Side-chain swaps in a minibinder against rice leucine-rich repeat protein 1

The starting design was a helical minibinder of 70 residues, modelled with its second and third helices lying against leucine-rich repeat protein 1 from Oryza sativa subsp. indica. All structures and binding outcomes here were computed, not measured.

Target sequence: GANSEGDALSALRRSLRDPGGVLQSWDPTLVNPCTWFHVTCDRDNRVTRLDLGNLNLSGHLVPELGKLDHLQYLELYKNNIQGTIPSELGNLKNLISLDLYKNNISGTIPPTLGKLTSLVFLRLNGNRLTGPIPRELAGISSLKVVDVSSNDLCGTIPTSGPFEHIPLSNFEKNPRLEGPELQGLAVYDTNC

Starting binder sequence: NKEIEKLYEKLISLIENGAPKEAAEKALDEAVAVVNRLKAEGADDADEATDKLAKMLQLVSDHVEELEEQ

On the binder's helix 3, Thr50, Leu53, Ala54 and Leu57 gathered around the target's Phe121, while Gln58 and Ser61 met the target's Tyr73. Along the same helix, Asp47, Asp51, Asp62 and Glu69 formed salt bridges with basic target residues. From helix 2, Asp29 paired with the target's Lys144, and Lys39 with the target's Asp147. This design served as the first running best.

Step 1. With asparagine in place of Lys39 and histidine in place of Ala40, both on the binder's helix 2, predicted affinity fell sharply. The original residues had made backbone hydrogen bonds to the target's Ser169, and neutral asparagine could not replace the lysine's salt bridge to Asp147. That loss may have mattered, but the variant had no reliable pose, and neither swap could be blamed alone.

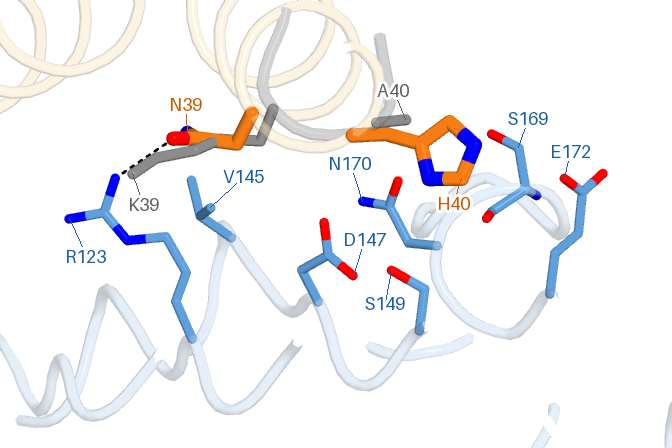
Asparagine in place of Lys39 and histidine in place of Ala40 near target Asp147 and Ser169, with the old binder laid onto the new pose, old side chains gray, new ones orange and target residues blue. Throughout, dashed lines are the polar contacts of just the one model drawn; the description keeps to bonds found in a majority of the models.

Step 2. A binder with tryptophan in place of both Asp29 and Gln58 was predicted to bind far more weakly. Trp29 rested on the target's Val120 and Lys144 but gave up the salt bridge to that lysine. Trp58 kept contact with the target's Tyr73 and also reached Arg49, which lost its pairing with binder Asp62. Binder Leu57 left the target's Ile96 too. The added ring surface apparently did not repay these losses.

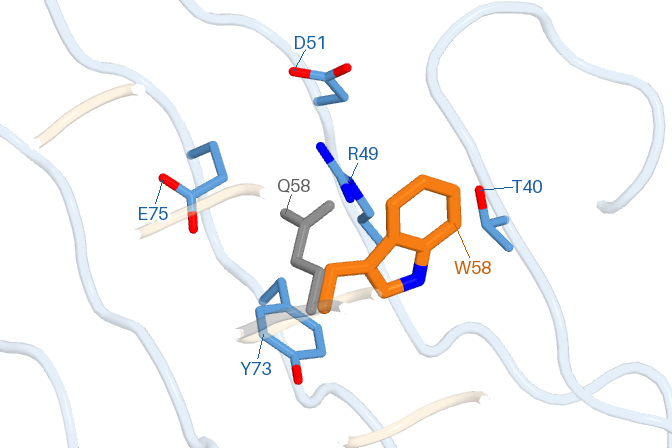
Tryptophan in place of Gln58, with target Arg49, Tyr73 and Glu75.

Step 3. Phenylalanine in place of Gln58, on its own, lowered predicted affinity. Like tryptophan, it lay against the target's Arg49 and Tyr73, and binder Asp62 again lost its salt bridge. The backbone hydrogen bond from binder Lys39 to target Ser169 also went. An aromatic ring here plausibly interfered with the neighbouring charge pair.

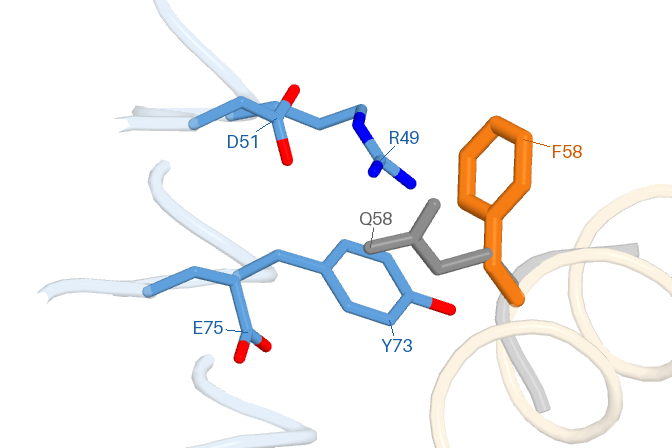
Phenylalanine in place of Gln58, beside target Arg49 and Tyr73.

Step 4. Arginine in place of Lys39 and isoleucine in place of Leu57 brought a large fall in predicted affinity. The binder adopted a different pose, with Arg39 meeting the target's Ser141 and Ser142 instead of Asp147. Ile57 still touched the target's Val120 and Phe121, but no longer Ile96. Both swaps preserved chemical class, suggesting that shape mattered at one or both positions.

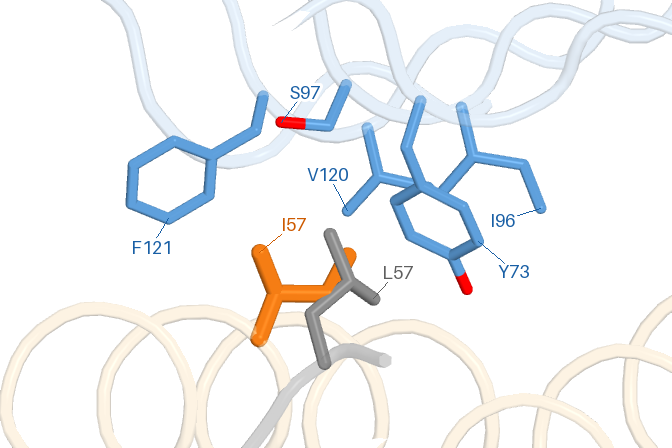
Isoleucine in place of Leu57, with target Ile96, Val120 and Phe121.

Step 5. With histidine in place of Lys39 and tyrosine in place of Asp47, the design was predicted to bind much more weakly. Side chains that had formed salt bridges with the target's Asp147 and Lys102 became largely neutral. Losing those attractions was a reasonable explanation, although the binder could not be placed with confidence.

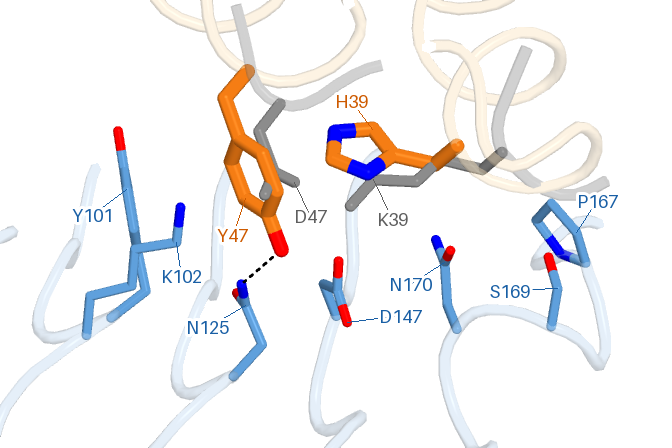
Histidine in place of Lys39 and tyrosine in place of Asp47, with target Lys102, Asp147 and Ser169.

Step 6. Histidine in place of Lys39, this time with glutamine in place of Thr50, also sent predicted affinity steeply down. Thr50 had sat against the target's Phe121 and Arg123, but the new pose was too uncertain to interpret. The feature shared with steps 1, 4 and 5 was removal of the binder's Lys39.

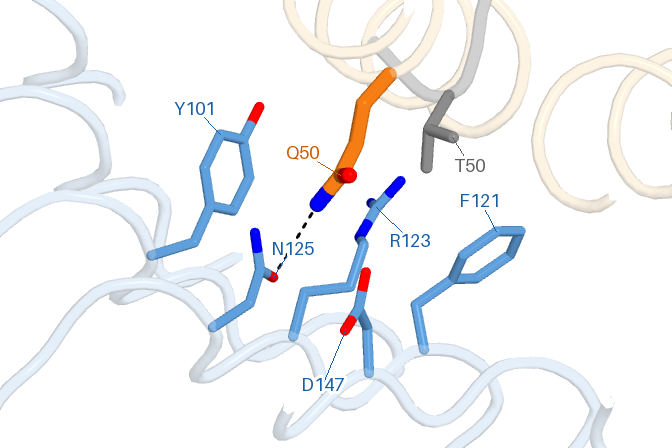
Glutamine in place of Thr50, near target Tyr101, Phe121 and Arg123.

Step 7. Glutamine in place of Thr50 and isoleucine in place of Gln58 left predicted affinity about the same. Gln50 touched the target's Arg123 and exchanged Phe121 for Val145, while Ile58 stayed on the target's Tyr73. Tolerance of Gln50 here pointed toward His39 as the problem in step 6, unless Ile58 was compensating. The starting design remained the running best.

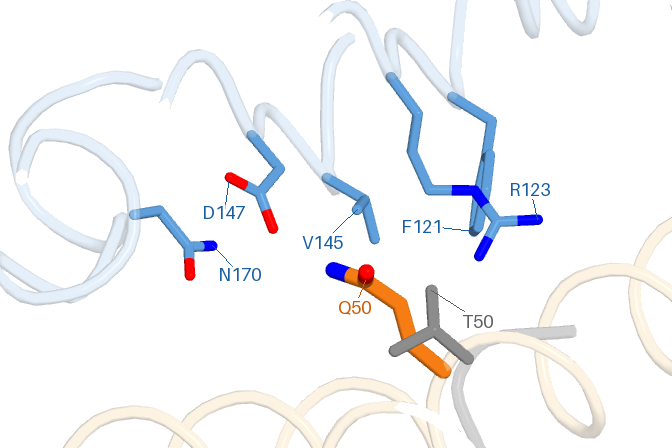
Glutamine in place of Thr50, with target Phe121, Arg123 and Val145.

Step 8. Given alanine in place of Leu57 and glutamine in place of Asp62, the binder was predicted to bind far more weakly. Leucine had covered a hydrophobic patch formed by the target's Ile96, Val120 and Phe121, which alanine was probably too short to span. Glutamine also removed the charge facing the target's Arg49. No dependable pose emerged, and the two effects could not be separated.

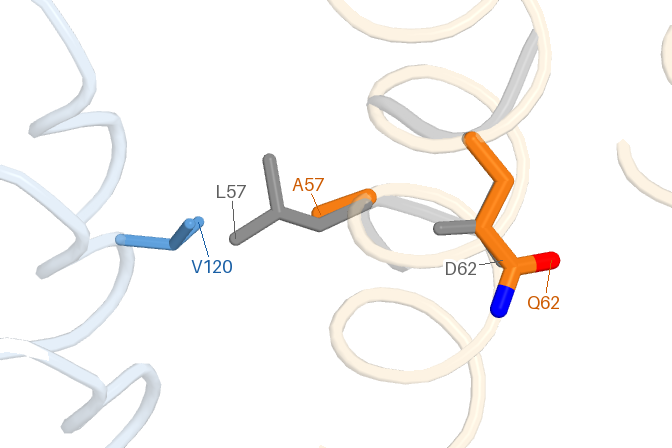
Alanine in place of Leu57 and glutamine in place of Asp62, with target Val120 and the old binder laid onto the new pose.

Step 9. Lysine in place of Thr50 and aspartate in place of Ser61 made predicted affinity fall a long way. The first put positive charge at a position facing the target's Arg123, and the second replaced a hydroxyl that had hydrogen-bonded to the target's Tyr73. Repulsion or the cost of burying a charge could have contributed, but the modelled placement was unreliable.

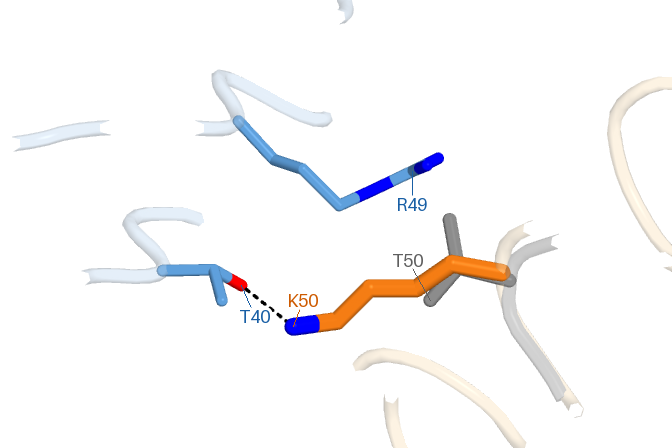
Lysine in place of Thr50, with target Thr40 and Arg49 and the old binder overlaid on the new pose.

Step 10. With lysine in place of Tyr8 and threonine in place of Asp51, predicted affinity dropped heavily. Binder Asp51 had formed salt bridges with the target's Lys78 and Arg123 and a hydrogen bond with its Tyr101. Tyr8, on helix 1, had no consistent contact with the target, though it might have supported the binder's fold. Either swap could have been responsible, and the resulting pose was uncertain.

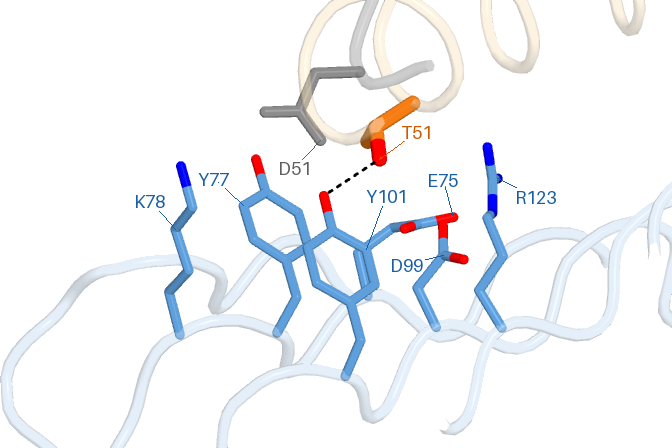
Threonine in place of binder Asp51, with target Lys78, Tyr101 and Arg123.

Step 11. With glutamate in place of Thr50 and methionine in place of Gln58, predicted affinity rose. Glu50 exchanged the target's Phe121 for Val145 and formed a salt bridge with Arg123, despite lying near the like-charged Asp147. Flexible Met58 rested on the target's Tyr73 without costing binder Asp62 its salt bridge, as the aromatic swaps had. The new charge pair was a plausible contributor, but neither swap was tested alone. Both entered the running best.

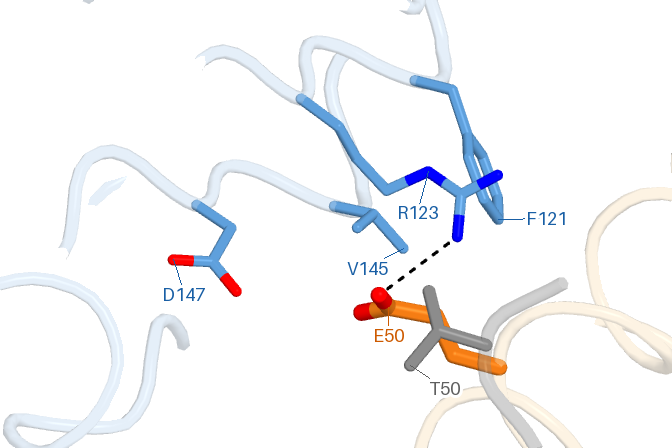
Glutamate in place of Thr50, with target Arg123, Val145 and Asp147.

Step 12. Phenylalanine in place of Ala54 gave a design predicted to bind far more tightly. From the middle of helix 3, alanine had reached only the target's Phe121, whereas the ring also contacted Tyr73, Glu75 and Ser97. Filling the space between the target's aromatic side chains apparently outweighed the loss of binder Asp51's bonds to target Tyr101 and Arg123, and of some packing by binder Glu50. Phe54 was carried forward.

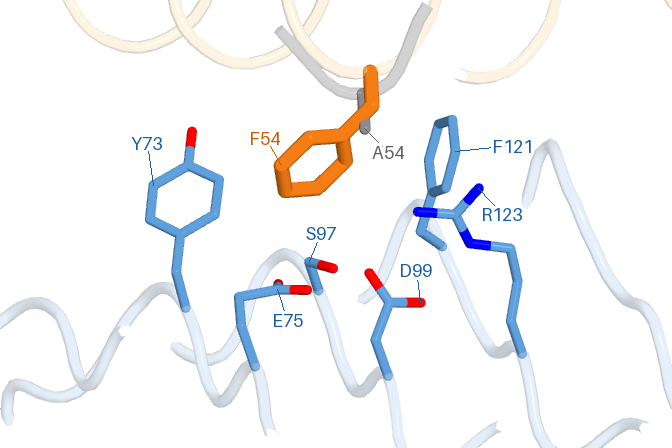
Phenylalanine in place of Ala54, among target Tyr73, Glu75, Ser97 and Phe121.

Step 13. Glutamate in place of Ala40 and threonine in place of Ser61 raised predicted affinity slightly. Position 40 stayed peripheral, grazing the target's Pro167 instead of Ser169. Thr61 kept the hydrogen bond to the target's Tyr73 and, with its extra methyl group, added packing against Tyr73 and Ile96. Binder Lys39 also gained contact with Pro167, so either swap might have helped. Both joined the running best.

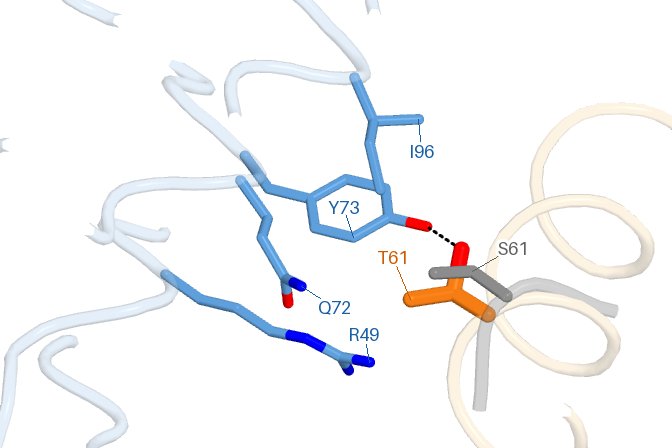
Threonine in place of Ser61, beside target Tyr73 and Ile96.

Step 14. Putting alanine back in place of Phe54 made predicted affinity fall. The position once more touched only the target's Phe121. Binder Asp51 regained its salt bridge to target Arg123, and binder Lys39 its backbone hydrogen bond to target Ser169, but these seemingly could not make up for the ring. The running best kept Phe54.

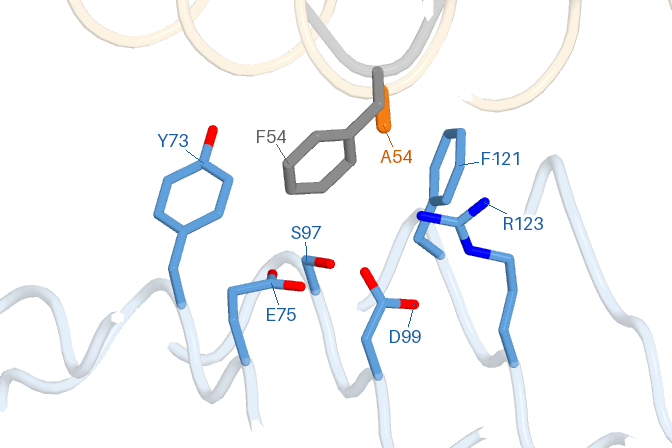
Alanine in place of Phe54, with target Tyr73, Ser97 and Phe121.

Step 15. With threonine in place of Asp51 and lysine in place of Leu67, predicted affinity was essentially unchanged. Neither helix 3 position held a lasting contact with the target before or after, and neither swap was kept. The contrast with step 10 could mean that binder Asp51 had become dispensable once Phe54 arrived, or that the earlier fall came from replacing Tyr8.

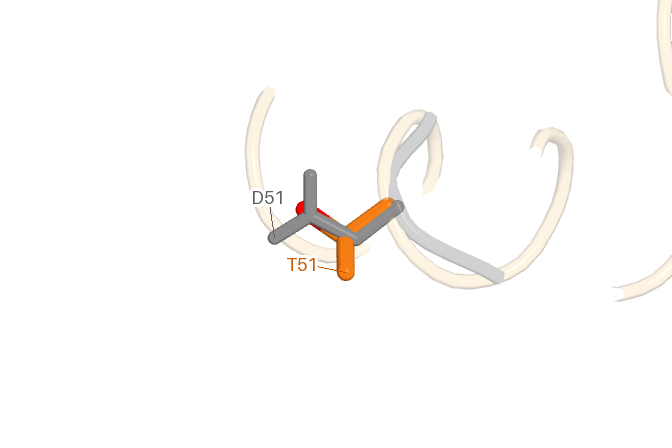
Threonine in place of binder Asp51, with no target residue near enough to draw.

Step 16. Alanine in place of Glu69 left predicted affinity roughly level. The salt bridge from the end of helix 3 to the target's Arg43 gave way to a glancing contact. Charge pairs at an interface's edge often contribute little because water competes for them, which may have applied here. The swap was not retained.

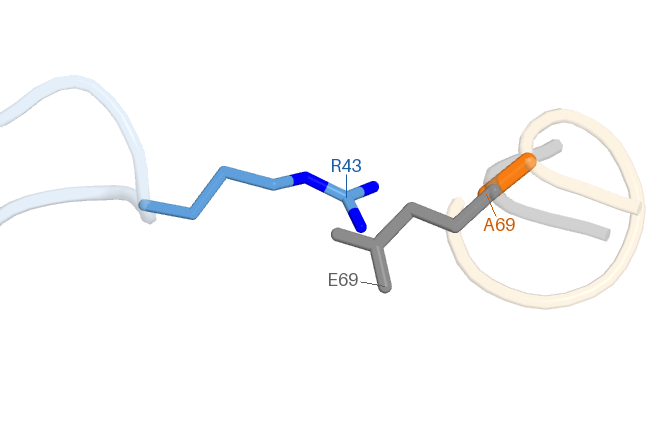
Alanine in place of Glu69, with target Arg43.

The best design overall came from step 13 and was predicted to bind far more tightly than the start. It carried Glu40, Glu50, Phe54, Met58 and Thr61.

Final binder sequence: NKEIEKLYEKLISLIENGAPKEAAEKALDEAVAVVNRLKEEGADDADEAEDKLFKMLMLVTDHVEELEEQ

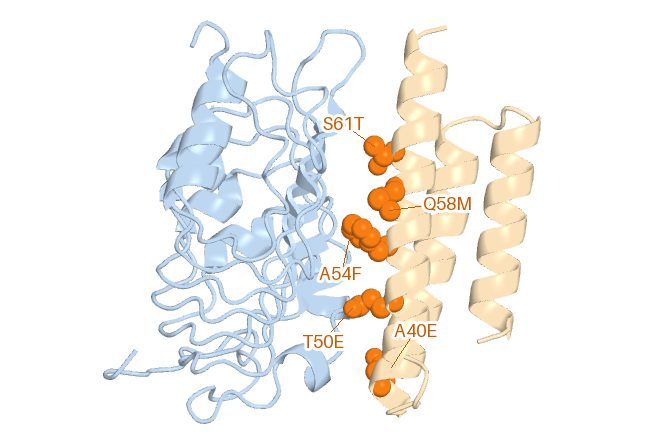
The whole final complex, with the target pale blue, the binder pale orange and side chains that differ from the start as orange spheres.

For this target, the predictions favored a hydrophobic centre on helix 3 covering the target's Tyr73, Ile96, Val120 and Phe121. Phenylalanine at binder position 54 had the clearest support, having been tested alone in both directions, and leucines at 53 and 57 completed the patch. Paired swaps gave more tentative support to a flexible, non-aromatic side chain at 58 and a small hydroxyl-bearing one at 61.

Around that centre, the favored designs matched the target's charges, with binder Lys39 facing Asp147, binder Glu50 facing Arg123, binder Asp62 facing Arg49 and binder Asp29 facing Lys144. The acids at binder positions 51 and 69 appeared dispensable in the final design. The predictions argued against aromatic rings at 58 and, on the evidence of combined swaps only, against replacing Lys39, shortening or reshaping Leu57, or putting lysine at 50 with aspartate at 61.